# Mutations in a minibinder against a JAB domain-containing protein

The target is a JAB domain-containing protein.

Target sequence: MNHELAWVWKWDKLEVELNVSSTVADFFNEYRQKKGEHERGGQLFVDVNSEDGLWLSEATSPHKDDFAGPTWLHLDPKRCKKEILTANQQGLILVGYWHTHPESIPSLSPQDISSFRKFSLKNVEYLSCPLAVIVGNGQNADSIRAWSLQSNDFILGSIIKNNFNK

Starting minibinder sequence: SLKEEIEKSLKVFAKQIEQYKKKGIKMKVKAKIVLGRLKKLLKEAEDSDDDSDDMKKLINSLKTQIKKAKKILS

Modelled complex:
């Protein structure tokens, strides 16, 4: 699969860079949460077939069986399991989760920490640092923020090589 | 079924492990990611109630691919 670069997330402590595909960046733009809307989210997958770096290449859509309010989200376990199995058959592997915030530049709340930790411990075993993404209600890449969970700490990633919506 | 799902995934990952062996050093991060997923699949197979000979063969195939992935990372 050929990927077009939107930006790169880098975490200084991980010595790993994660390329964000334009497909995933466009996907996040589609689902930005407006004031008064419920939180939504899904799962994130990397492409292990690519030859040119590590790519965040797929994000899954909000699902009708999820439960959500303006500031909280519970992903349906059945859809999550099906998504992981389908993705694995295509050479895609779960690395994390995404959800939305209605503010432009999102921050990681205690409730977000609890939610991301719960999902990460259940299904993600191969990265030392599972990925947590919050999609804010902005227009640029800096409104979409990624934390890597390292032991008990969430480490905010830096954006480099940004080719997306200036 | 669980067995069929694991077989399909293992076929994909076994092919990728052979590519990683061929390409070497740039593939270690991906090999680590695939290794983690193979370990999860192995645990699911071992924790199932399926005692069939086909499942036992699949468990052995998973163990073989885990060993290959670990060698790439060593």
């Amino acid at each position: 699969m050929n990927h077009e670069l939107a930006w790169v997330w880098k975490w200084d402590k991980l010595e790993v860079e994660l390329n964000v595909s334009s497909t995933v960046a466009d996907f996040f733009n589609e689902y930005r949460q407006k004031k008064g809307e419920h939180e939504r989210g899904g799962q994130l997958f990397v492409d292990v077939n690519s030859e040119d770096g590590l790519w965040l290449s797929e994000a899954t859509s909000p699902h009708k069986d999820d439960f959500a309010g303006p500031t909280w989200l519970h992903l349906d376990p059945k859809r999550c399991k099906k998504e992981i199995l389908t993705a694995n058959q295509q050479g895609l592997i779960l690395v994390g989760y995404w959800h939305t915030h209605p503010e432009s530049i999102p921050s990681l709340s205690p409730q977000d920490i609890s939610s991301f930790r719960k999902f990460s411990l259940k299904n993600v075993e191969y990265l030392s640092c599972p990925l947590a993404v919050i999609v804010g209600n902005g227009q640029n890449a800096d409104s979409i923020r990624a934390w890597s969970l390292q032991s008990n700490d969430f480490i905010l990633g830096s954006i480099i090589k940004n080719n997306f919506n200036k | 079924s669980l067995k069929e799902e694991i077989e399909k995934s293992l076929k994909v990952f076994a092919k990728q492990i052979e590519q990683y062996k061929k390409k070497g050093i740039k593939m270690k991060v991906k090999a680590k990611i695939v290794l983690g997923r193979l370990k999860k699949l192995l645990k699911e197979a071992e924790d199932s109630d399926d005692d069939s000979d086909d499942m036992k063969k699949l468990i052995n195939s998973l163990k073989t691919q885990i060993k290959k992935a670990k060698k790439i990372l060593s």

All structures and binding outcomes here are computed predictions, and none comes from an assay.

## Step 1: Ile33Thr

With threonine in place of the binder's Ile33, the predicted interaction with the target suffers badly. From the second helix, isoleucine rests on a hydrophobic patch formed by the target's Val46, Val48, Leu54, Ile93 and Leu127. The variant has no reliable docked arrangement, probably because threonine is too small and polar for this patch. The starting design remains the current lead.

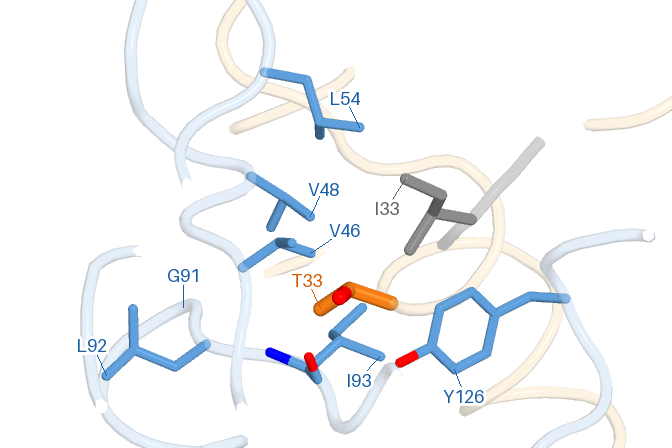
Threonine in place of Ile33, overlaid on the earlier pose near the target's Val46, Val48, Leu54 and Ile93, with the old side chain gray, the new one orange and target residues blue. Throughout, dashed lines are the polar contacts of just the one model drawn; the text goes by what most predictions agree on, which may be fewer bonds.

## Step 2: Glu5Val

Relative to the current lead, valine in place of the binder's Glu5 seems to leave predicted complex formation about the same. Valine keeps the first helix's contact with the target's Leu85 and adds Gln89. The binder's Ser9 gains the target's Asn88, while its Val12 loses Gln89 and its Lys23 loses a salt bridge to the target's Glu51. These shifts may cancel, and Glu5 stays.

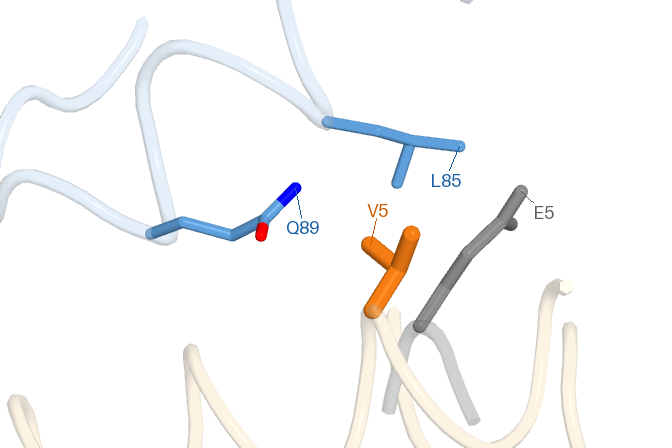
Valine in place of Glu5, beside the target's Leu85 and Gln89.

## Step 3: Lys30Gln

Glutamine in place of the binder's Lys30 is set against the current lead, and predicted binding is far inferior. Lysine lies along the target's Val48 and hydrogen-bonds to a target loop at Ser50 and Gly53, including their backbone. The variant docks differently, with glutamine bonded to the target's Ser128. Lysine's reach and charged tip probably anchor the original pose, so it is retained.

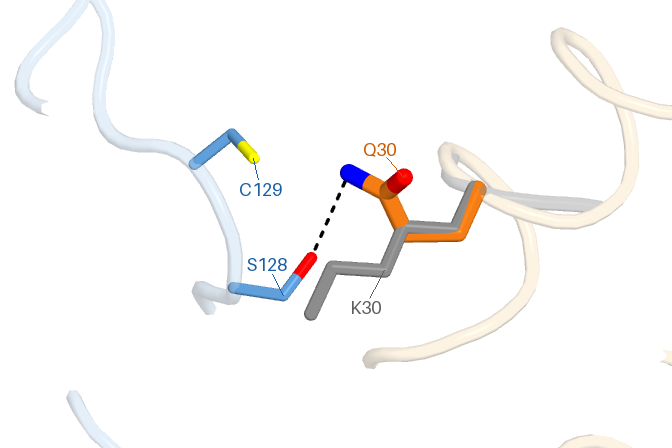
Glutamine in place of Lys30 near the target's Ser128 and Cys129, with the old binder overlaid on the new pose.

## Step 4: Lys28Arg

For arginine in place of the binder's Lys28, the predicted verdict is an improved binder. Neither side chain makes lasting contact with the target from this second-helix position, so the contacts do not explain the gain. The variant becomes the current lead.

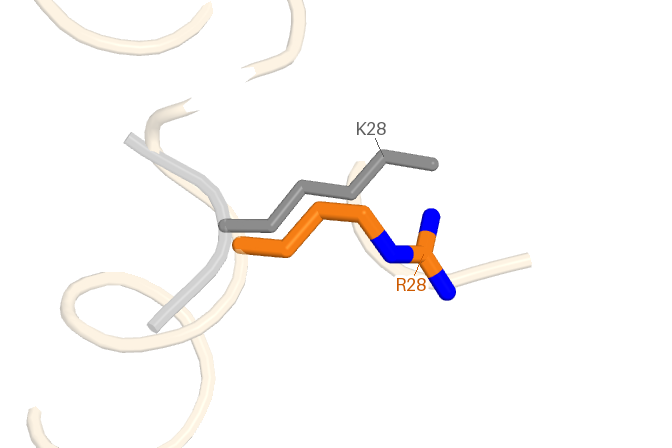
Arginine in place of Lys28, with no target residue close enough to show.

## Step 5: Ser9Leu, Tyr20Glu and Ile33Lys

With leucine in place of the binder's Ser9, glutamate in place of Tyr20 and lysine in place of Ile33, predicted binding falls sharply. No dependable pose emerges. Serine only grazes the target's Leu85, Asn88 and Gln89, whereas tyrosine hydrogen-bonds to the backbone of its Val48. A charge in the hydrophobic patch at binder position 33 is a likely liability, consistent with step 1, but the mutations cannot be separated. All are dropped.

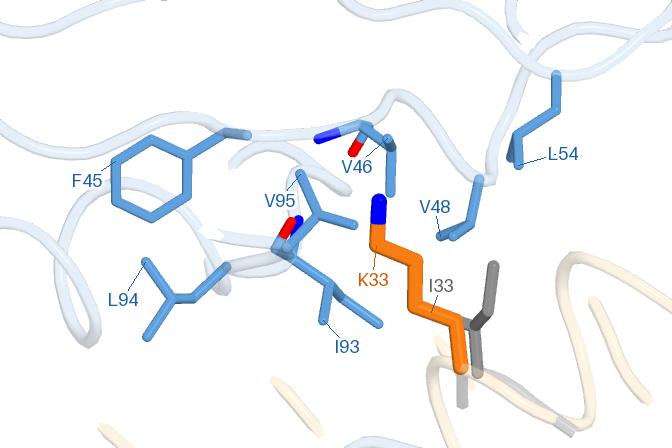
Lysine in place of Ile33, overlaid on the earlier pose near the target's Val46, Val48, Leu54 and Ile93.

## Step 6: Leu41Asn

With asparagine in place of the binder's Leu41, the modelled interaction is essentially unaffected. Leucine brushes the target's Leu85, and asparagine brushes its Asn88. The binder's Lys23 also stops packing against the target's Glu51. This second-helix position appears peripheral, and Leu41 stays.

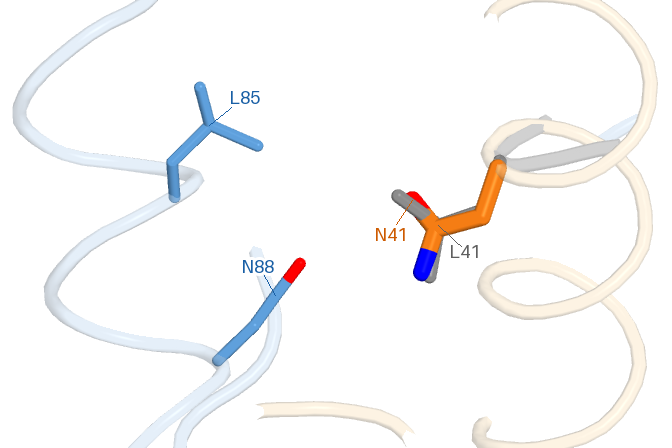
Asparagine in place of Leu41, beside the target's Leu85 and Asn88.

## Step 7: Glu44Trp

Relative to the current lead, tryptophan in place of the binder's Glu44 seems to favor predicted complex formation. Glutamate has no persistent partner, but tryptophan extends from the second helix onto Lys81, Ile84 and Leu85 of a target helix. Its broad ring plausibly covers their exposed nonpolar surface. The binder's Leu2 also gains Leu85, while its Arg37 loses a hydrogen bond to the target's Asn88. Trp44 is carried forward.

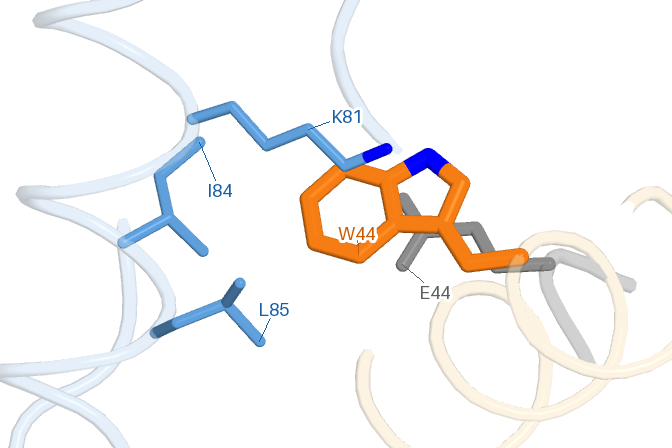
Tryptophan in place of Glu44, beside the target's Lys81, Ile84 and Leu85.

## Step 8: Phe13Tyr

Tyrosine in place of the binder's Phe13 gives predicted binding far inferior to that of the current lead. From the first helix, phenylalanine fits against the target's Asn88 and Ile93. Tyrosine adds only a hydroxyl, yet the variant finds no convincing pose, suggesting that the site lacks room or a partner for that group. Phe13 stays.

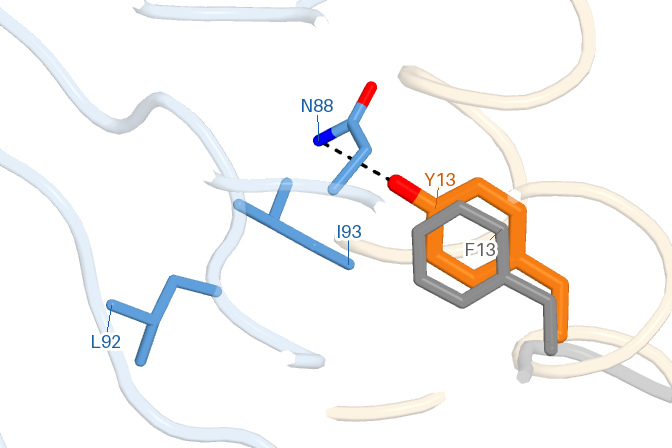
Tyrosine in place of Phe13, beside the target's Asn88, Leu92 and Ile93.

## Step 9: Lys39Met

For methionine in place of the binder's Lys39, the predicted verdict is a roughly equivalent binder. Lysine skims the target's Glu125, and methionine skims the neighboring Tyr126. The charge seems to matter little at this edge of the second helix, and the current lead is unchanged.

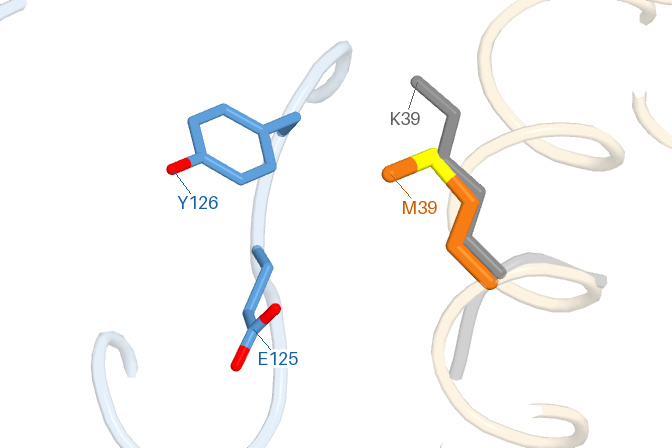
Methionine in place of Lys39, beside the target's Glu125 and Tyr126.

## Step 10: Ser9Ala, Ile33Leu and Lys40Arg

With alanine in place of the binder's Ser9, leucine in place of Ile33 and arginine in place of Lys40, predicted binding rises. Alanine keeps serine's contact with the target's Asn88. Leucine still meets the target's Leu54 and Ile93 but trades Val46 for Val48, keeping the patch covered with hydrocarbon. Arginine settles against the target's Tyr126, where lysine only grazes its Lys122. No mutation can take sole credit, and all three enter the current lead.

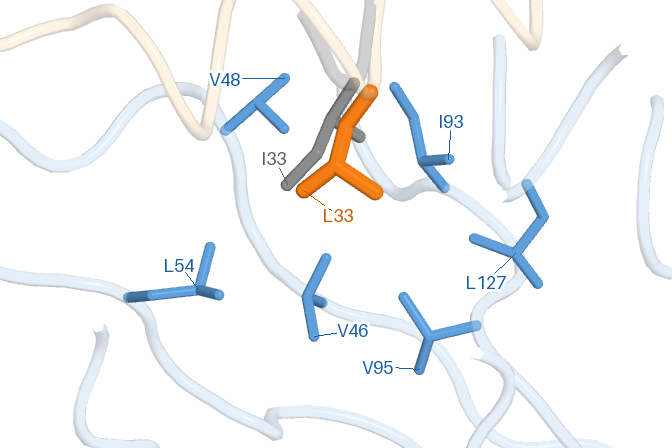
Leucine in place of Ile33, among the target's Val46, Val48, Leu54 and Ile93.

## Step 11: Val12Tyr, Gln16Phe and Tyr20Phe

With tyrosine in place of the binder's Val12, and phenylalanine in place of both Gln16 and Tyr20, the predicted interaction suffers greatly. Tyr12 leaves the target's Gln89 for its Val48 and Asn49, hydrogen-bonding to the latter. Neither phenylalanine engages the target, so the hydrogen bonds from Gln16 to Asn49 and from Tyr20 to the Val48 backbone disappear.

The binder's Lys30, Arg37 and Arg40 gain contacts, but its Leu2, Lys8 and Ala9 release the target's Leu85, Gln89 and Asn88. The first helix may be poorly seated, and the set is discarded.

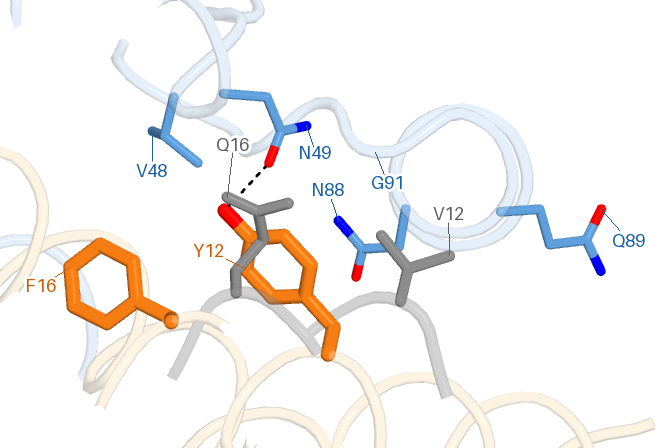
Tyrosine in place of Val12 and phenylalanine in place of Gln16, near the target's Val48, Asn49 and Gln89.

## Step 12: Lys70Glu

Relative to the current lead, glutamate in place of the binder's Lys70 seems to strongly disfavor predicted complex formation. Neither residue engages the target from the third helix. Even so, the binder's Leu2, Lys8 and Ala9 again lose their contacts, while its Lys30 and Arg40 gain some. Charge reversal might disturb the fold or the overall electrostatics, but the contacts reveal no direct cause. Lys70 stays.

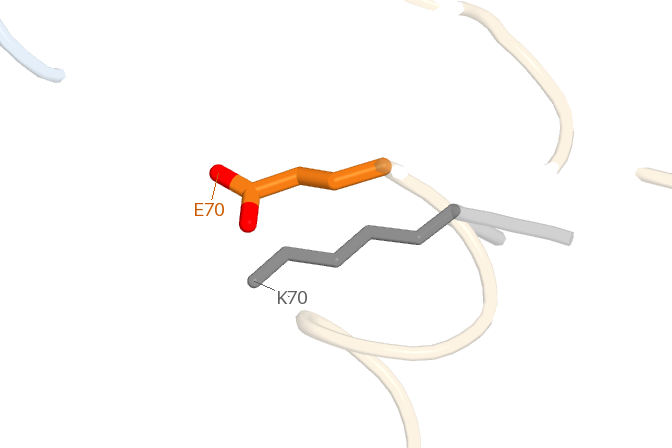
Glutamate in place of Lys70, with no target residue close enough to show.

## Step 13: Ala9Thr, Phe13Gln and Lys30Thr

The variant with threonine in place of the binder's Ala9, glutamine in place of Phe13 and threonine in place of Lys30 is predicted to bind far less well than the current lead. It yields no trustworthy pose. Ala9 and Phe13 normally meet the target's Asn88, with Phe13 also covering Ile93, and Lys30 holds the target's Ser50 and Gly53 backbone. Losing the ring or the lysine could suffice, given steps 8 and 3. None is kept.

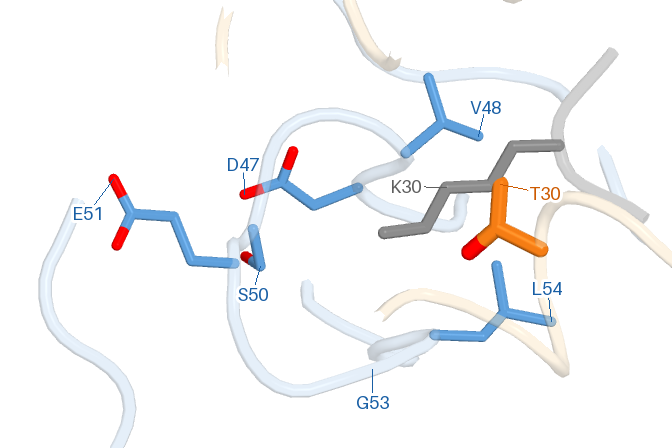
Threonine in place of Lys30, near the target's Val48, Ser50, Gly53 and Leu54.

## Step 14: Leu2Tyr, Lys23Tyr and Val34Ile

For tyrosine in place of both Leu2 and Lys23 of the binder, and isoleucine in place of Val34, the predicted verdict is a severely impaired binder. Tyr2 keeps the target's Leu85 and adds a hydrogen bond to its Lys81, while Ile34 meets the target's Val48 and Ile93 as valine does. Tyr23 forfeits the salt bridge to the target's Glu51.

Elsewhere, the binder's Glu5 and Gln16 gain contacts, but its Val12 loses the target's Gln89 and its Tyr20 loses the backbone hydrogen bond. The salt bridge alone is an unlikely explanation, since step 2 tolerates its loss. The current lead stands.

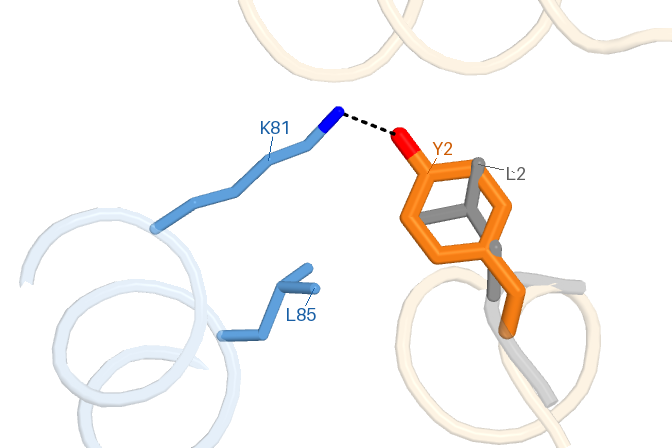
Tyrosine in place of Leu2, beside the target's Lys81 and Leu85.

## Step 15: Lys30Ile, Gly36Ile and Trp44Asp

With isoleucine in place of both Lys30 and Gly36 of the binder, and aspartate in place of Trp44, predicted binding falls steeply. The complex has no well-defined arrangement. Isoleucine cannot supply lysine's hydrogen bonds to the target loop, aspartate cannot replace the ring on the target's Ile84 and Leu85, and Ile36 adds bulk where glycine skirts the target's Tyr126. Any could contribute, and all are dropped.

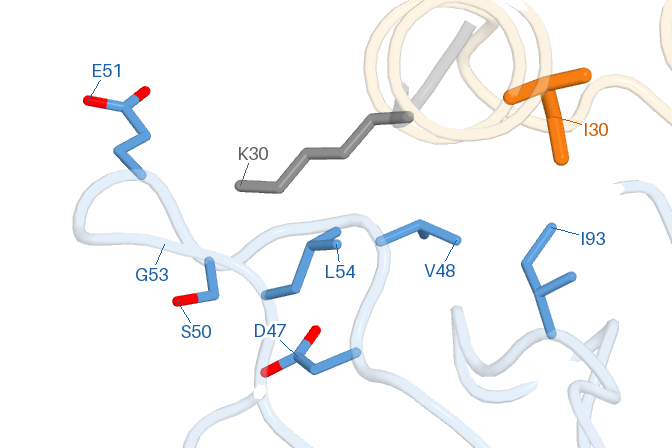
Isoleucine in place of Lys30, near the target's Val48, Ser50, Gly53 and Leu54.

## Step 16: Gln16Met, Ile25Pro and Arg37Ala

With methionine in place of the binder's Gln16, proline in place of Ile25 and alanine in place of Arg37, the predicted interaction benefits. Methionine gives up the hydrogen bond to the target's Asn49 but lies across its Val48, Asn49 and Gly91, perhaps aided by flexibility that phenylalanine lacks. Position 25 sits in a binder loop and engages the target in neither form. Alanine keeps the target's Ile93 and releases Asn88.

The binder's Arg40 gains the target's Ile84 and a hydrogen bond to Asn123, while its Val34 loses the target's Val48. The individual contributions are unresolved, and all three mutations are carried forward.

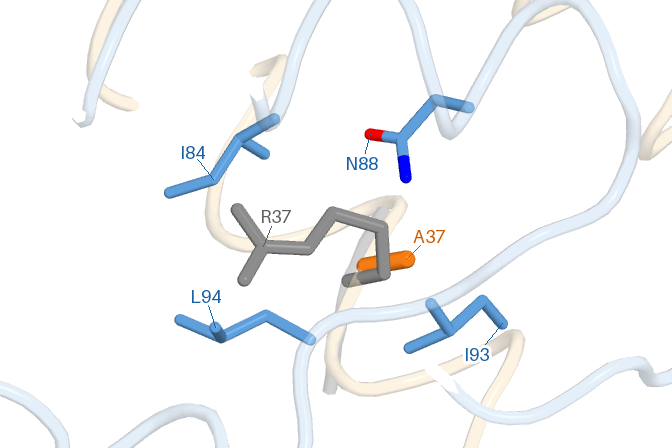
Alanine in place of Arg37, near the target's Ile84, Asn88 and Ile93.

## The resulting design

The step 16 variant is the best overall, with a confidently modelled interface and predicted binding far better than at the start. It carries Ala9, Met16, Pro25, Arg28, Leu33, Ala37, Arg40 and Trp44.

Final sequence: SLKEEIEKALKVFAKMIEQYKKKGPKMRVKAKLVLGALKRLLKWAEDSDDDSDDMKKLINSLKTQIKKAKKILS

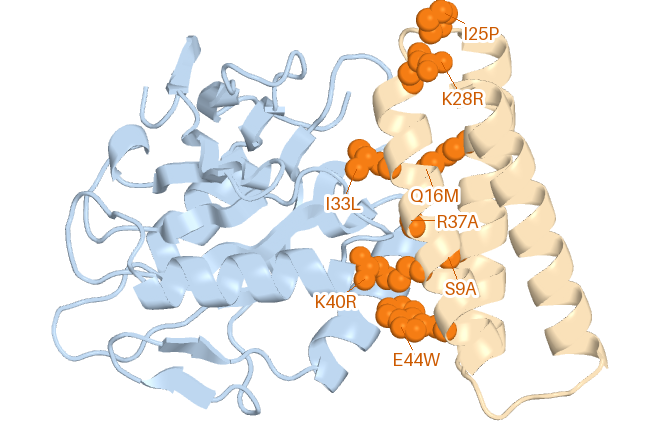
The whole final complex, with the target pale blue, the binder pale orange and side chains that differ from the start as orange spheres.

## What this target wants from a binder

The predictions favor a nonpolar center: leucine or isoleucine at binder position 33 against the target's Leu54 and Ile93, and phenylalanine at 13 against its Asn88 and Ile93. They also favor lysine at 30, bonded to the backbone of the target's Ser50 and Gly53, and tryptophan at 44 across its Lys81, Ile84 and Leu85.

Support is weaker for the binder's Ala9, Met16, Ala37 and Arg40, which arrive in groups. Its Tyr20 looks worth keeping for the hydrogen bond to the target's Val48 backbone, though it is never changed alone. Binder positions 5, 39 and 41 each tolerate the one substitution tried.

The predictions disfavor polar or charged side chains at binder position 33, a hydroxyl on the ring at 13 and shorter, uncharged residues at 30. Away from the interface, they prefer arginine to lysine at 28 and lysine to glutamate at 70, for reasons the contacts leave open.